Designing a minibinder for a VOC domain-containing protein from Rubritalea

Target sequence: MCFHDVVCQLGQINDYKIMKTMNQDIRKQHGAVCWGELSTTDPKAAAEFYGKVFGWTSKVTTLENGSGDYTCFATRDGAEVAGAMEPQCEEAPNYWGIYMNVDNVDAIVAKTVELGGKVLVEAFDCPEAGRIAYLADPQGAVFAVIQSLD

Starting binder sequence: ERIKSKKKRDVFLLLYVKYNGLVIPARMFFKNAKPELYKDEDGNSVLIIRYKDREIRFIIEDGIITVEVDGKERTYRATLKKGKIFLEPLN

All structures and binding outcomes here are computed predictions, not laboratory measurements.

Q: The binder's loop residues Lys52 and Asn91 respectively graze target Asp125 and form a backbone hydrogen bond to target Lys118. What is your call on K52Y+N91L: keep, cut, or indifferent?

A: Indifferent; predicted binding is about flat, so the starting design remains the running best. Tyr52 still only grazes Asp125, while Leu91 trades the hydrogen bond for packing against Lys118, perhaps an even exchange.

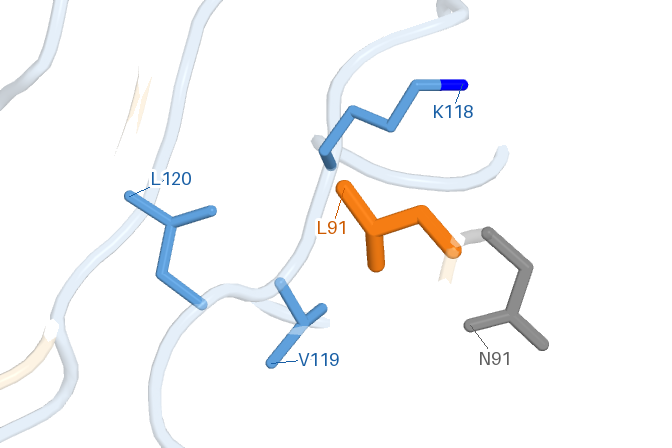
N91L near target Lys118, Val119 and Leu120, with the old side chain gray, the new one orange and the target blue. Only one of the repeated predictions is pictured each time, with dashes for its possible hydrogen bonds; some don't hold up in repeat predictions, and the text doesn't count them.

Q: Binder Phe29, in strand 2, rests against target Pro127, and Val69, in strand 6, against target Glu122. Does F29Y+V69A improve recognition?

A: Yes, predicted recognition improves, and both replacements enter the running best. Tyr29 only brushes target Asp125, Cys126 and Pro127, and Ala69 makes no lasting contact, so the contacts do not explain the gain.

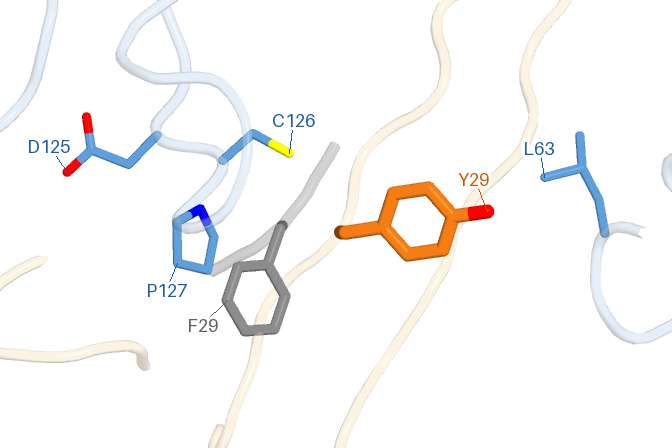
F29Y near target Leu63, Asp125, Cys126 and Pro127.

Q: Binder Arg27, in strand 2, forms a salt bridge with target Glu37, and Lys84, in strand 8, leans on target Gln88. Would you expect R27E+K84Q to help the binder engage?

A: No, it is predicted to hinder engagement and is dropped. Gln84 keeps its contact, but Glu27 loses the salt bridge, and binder Tyr16 loses a hydrogen bond to Gln88. Placing an acid near Glu37 may be the main cost.

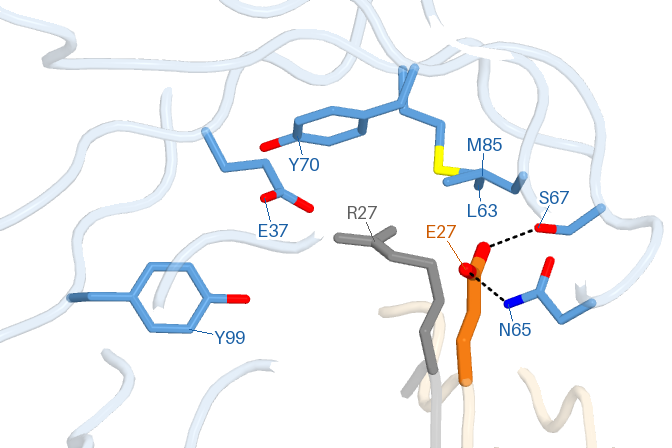
R27E near target Glu37, Asn65, Ser67 and Met85.

Q: Binder Phe12, in strand 1, touches target Asn65, and Leu22, in strand 2, sits against target Pro93, Tyr95 and Val142. Does the F12M+L22W design gain or lose affinity?

A: It loses predicted affinity and is set aside. Met12 still meets Asn65, but Trp22 gives up Pro93. Elsewhere, binder Lys52 gains a salt bridge while Arg27 loses its own. Tryptophan may fit less well than leucine, though Met12 could also contribute.

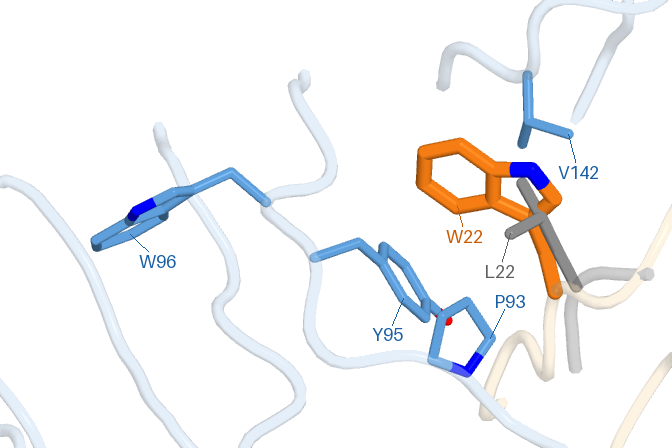
L22W near target Pro93, Tyr95 and Val142.

Q: Binder Tyr16, in strand 1, hydrogen-bonds to target Gln88, and Ile24, in strand 2, lies against target Tyr134 and Val142. What does Y16F+I24H do to binding strength?

A: Predicted strength falls sharply, and neither replacement stays. The binder cannot be placed reliably, so its new contacts are unknown. Phenylalanine lacks the hydrogen-bonding hydroxyl, and histidine brings polarity to a hydrophobic patch; either could be responsible.

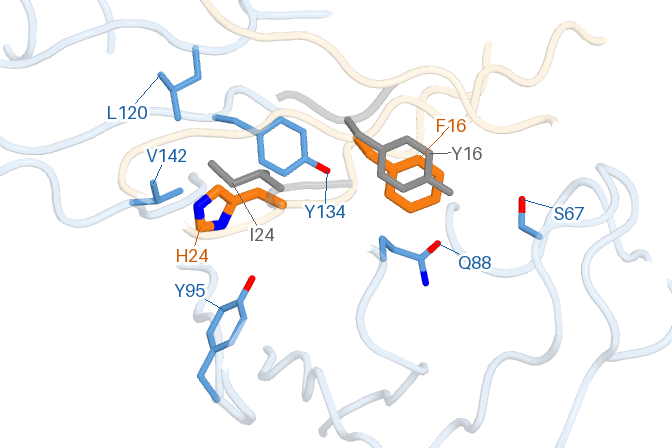
I24H and Y16F near target Gln88, Tyr95, Tyr134 and Val142.

Q: Binder Asn20, in a loop, hydrogen-bonds to the backbone of target Gly140, and Tyr51, in strand 4, rests on target Asp125. Keep, cut, or indifferent for N20Q+Y51L?

A: Cut; predicted binding worsens, and the binder's position becomes uncertain. The longer glutamine may overshoot the backbone bond, or leucine may cover less surface than the tyrosine ring.

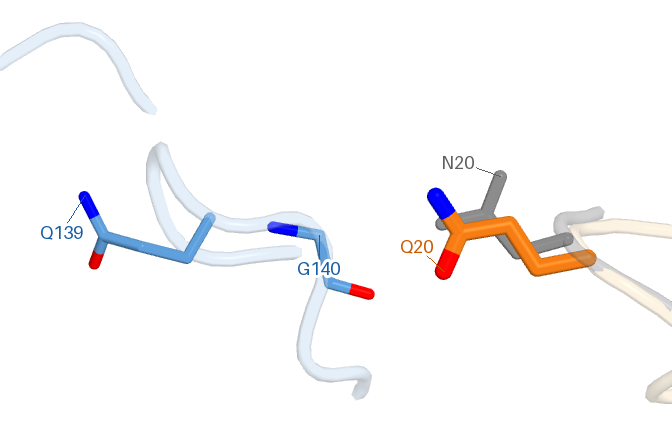
N20Q near target Gln139 and Gly140.

Q: In strand 1, binder Phe12 touches target Asn65, while Tyr19 nestles among target Lys118, Leu120, Ala136, Gly140 and Val142. Does F12N+Y19H confer better recognition?

A: No, predicted recognition is much worse, with no dependable binding arrangement, and the design is discarded. Both large aromatic side chains become smaller and more polar. Histidine plausibly underfills the mostly nonpolar pocket, although its effect is not isolated.

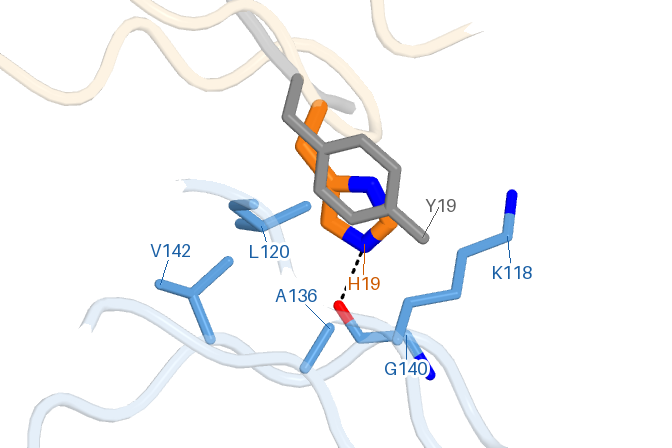
Y19H near target Lys118, Leu120, Ala136, Gly140 and Val142.

Q: Binder Ala26, in strand 2, contacts target Val121. Would you expect A26I to aid engagement?

A: Yes, it is predicted to help, and it joins the running best. Ile26 reaches target Phe124 and Tyr134 as well as Val121, probably filling hydrophobic space that alanine leaves empty. Binder Tyr16 also shifts to hydrogen-bond with the backbone of target Pro87 and Gln88.

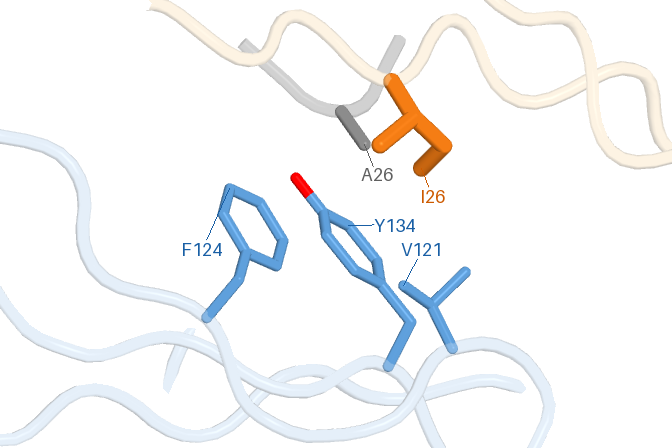
A26I near target Val121, Phe124 and Tyr134.

Q: In strand 2, binder Leu22 now meets target Tyr95 and Val142, and Pro25 meets target Pro87. Does L22V+P25V gain or lose affinity?

A: It loses a great deal of predicted affinity and is dropped. Val22 keeps both partners, but Val25 leaves Pro87 and merely skims target Tyr134, and binder Val23 loses target Glu91. Proline may hold the strand in a useful shape, though the shorter Val22 could matter too.

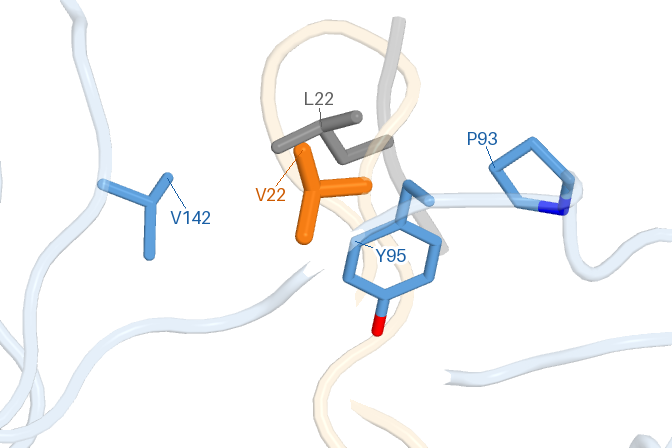
L22V near target Pro93, Tyr95 and Val142.

Q: Binder Leu22 lies against target Tyr95 and Val142, and Asp70, in a loop, forms a salt bridge with target Arg131. How does L22K+D70N affect binding strength?

A: Predicted strength decreases, so the running best stands. Asn70 hydrogen-bonds to Arg131 and the backbone of target Ala123, but Lys22 loses Val142, and binder Tyr16 loses its bonds to the target backbone. Despite new contacts from binder Val23 and Arg27, a charge may suit this nonpolar spot poorly.

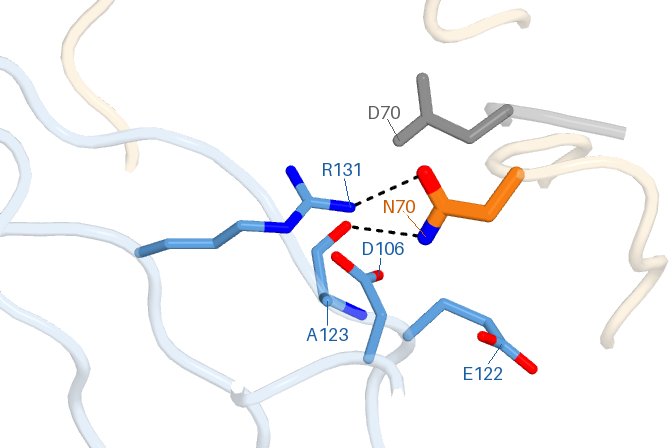
D70N near target Asp106, Glu122, Ala123 and Arg131.

Q: Binder Ile26 sits against target Val121, Phe124 and Tyr134, and Lys84 now touches target Cys89. What is your call on I26R+K84Q: keep, cut, or indifferent?

A: Cut; predicted binding is far worse, and the modelled placement is unreliable. Burying charged arginine in the hydrophobic patch is the likely problem, although K84Q has now appeared in two losing designs and cannot be cleared.

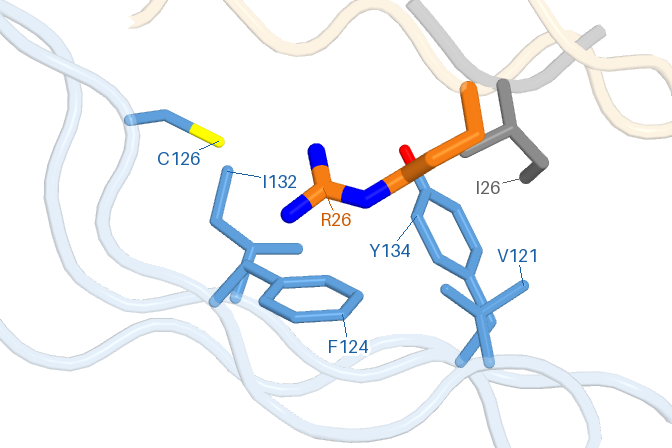
I26R near target Val121, Phe124 and Tyr134.

Q: Binder Tyr16 hydrogen-bonds to the backbone of target Pro87 and Gln88, and Tyr19 occupies the pocket around target Leu120. Does Y16F+Y19R improve recognition?

A: No, predicted recognition worsens greatly, leaving no trustworthy model of the complex, and neither replacement is kept. Phe16 cannot make those bonds, and Arg19 would bring positive charge to a mostly nonpolar pocket beside target Lys118. Either could explain the loss.

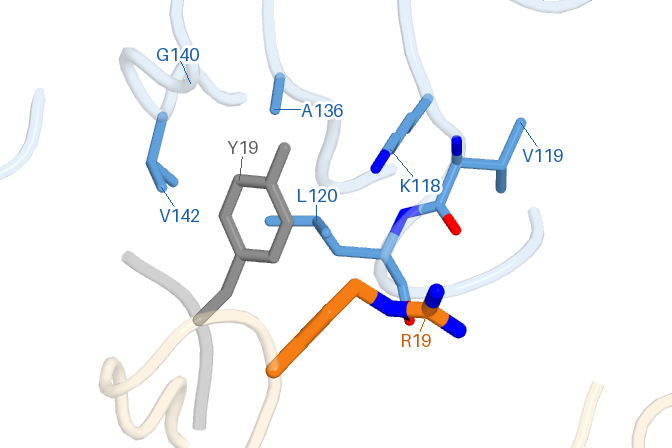
Y19R near target Lys118, Leu120, Ala136 and Val142.

Q: Binder Leu14, in strand 1, makes only slight contact with target Gln88. Would you expect L14F to help?

A: No, predicted engagement seems unaffected, and Leu14 stays. Phe14 reaches target Ser67 and binder Val23 gains a backbone bond to target Tyr95, but binder Tyr16 loses its bonds to the target backbone. Gains and losses may cancel.

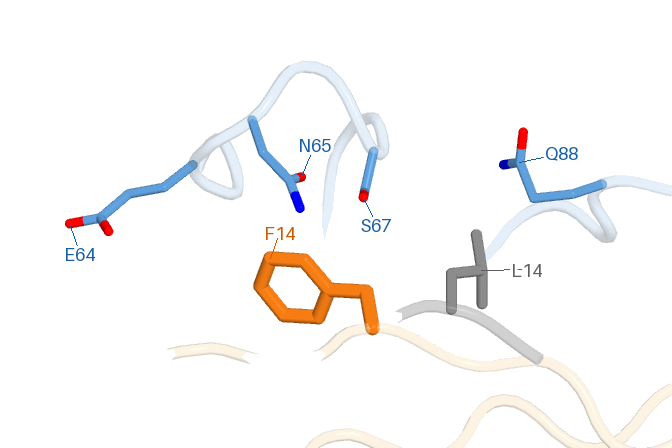
L14F near target Glu64, Asn65, Ser67 and Gln88.

Q: Binder Ile56, in strand 5, has no lasting target contact, and Asp70 pairs with target Arg131. Does I56M+D70N gain or lose affinity?

A: It gains predicted affinity and becomes the running best. Met56 lightly touches target Glu122, Ala123 and Phe124, while Asn70 hydrogen-bonds to Glu122, Arg131 and the Ala123 backbone. A neutral amide can both donate and accept hydrogen bonds, which may suit these mixed charges. The earlier loss with D70N could therefore reflect L22K, but neither replacement here is tested alone.

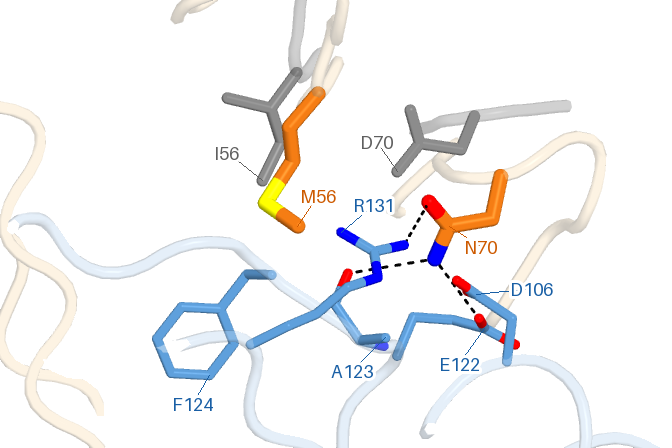
D70N and I56M near target Glu122, Ala123, Phe124 and Arg131.

Q: Binder Lys8, in a loop, makes no consistent contact with the target. What is the impact of K8S on binding strength?

A: Predicted strength is essentially unaffected, and Lys8 stays. Ser8 also remains clear of the target, which probably explains the tie, although binder Tyr29 picks up target Asn65.

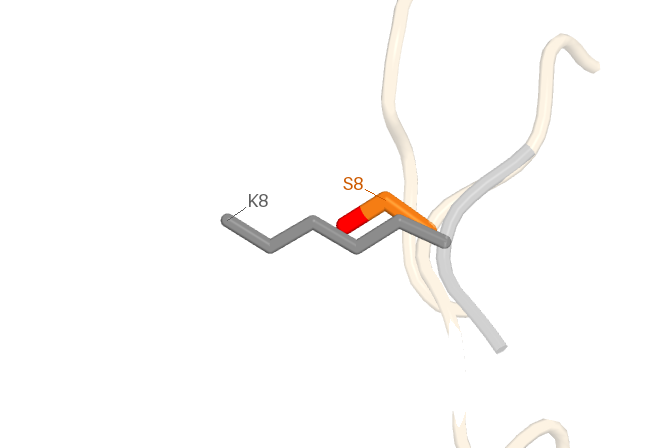
K8S, with no target residue close enough to be drawn.

The best design overall carries A26I+F29Y+I56M+V69A+D70N. It is predicted to bind far better than the starting design, with a confidently modelled interface.

Final binder sequence: ERIKSKKKRDVFLLLYVKYNGLVIPIRMYFKNAKPELYKDEDGNSVLIIRYKDREMRFIIEDGIITVEANGKERTYRATLKKGKIFLEPLN

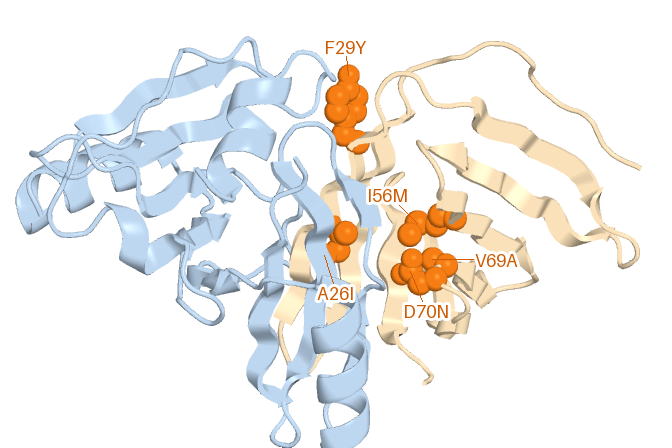
The final complex, with the target pale blue, the binder pale orange and the side chains that differ from the start as orange spheres.

The predictions favor hydrophobic side chains against the target's strands. The clearest case is binder Ile26, which outperforms alanine in the patch around target Val121 and Tyr134. Evidence from paired replacements also favors keeping binder Tyr19 in the pocket around target Leu120, Leu22 and Ile24 against target Val142, and Pro25 against target Pro87.

Around that core, the predictions favor polar groups that reach the target backbone: binder Tyr16 to Pro87 and Gln88, Asn20 to Gly140, and, alongside Met56, Asn70 to Ala123. They argue against charged or more polar side chains at binder positions 19, 22, 24 and 26, an acid at 27, and removing the hydroxyl at 16, although each was tried only with another replacement.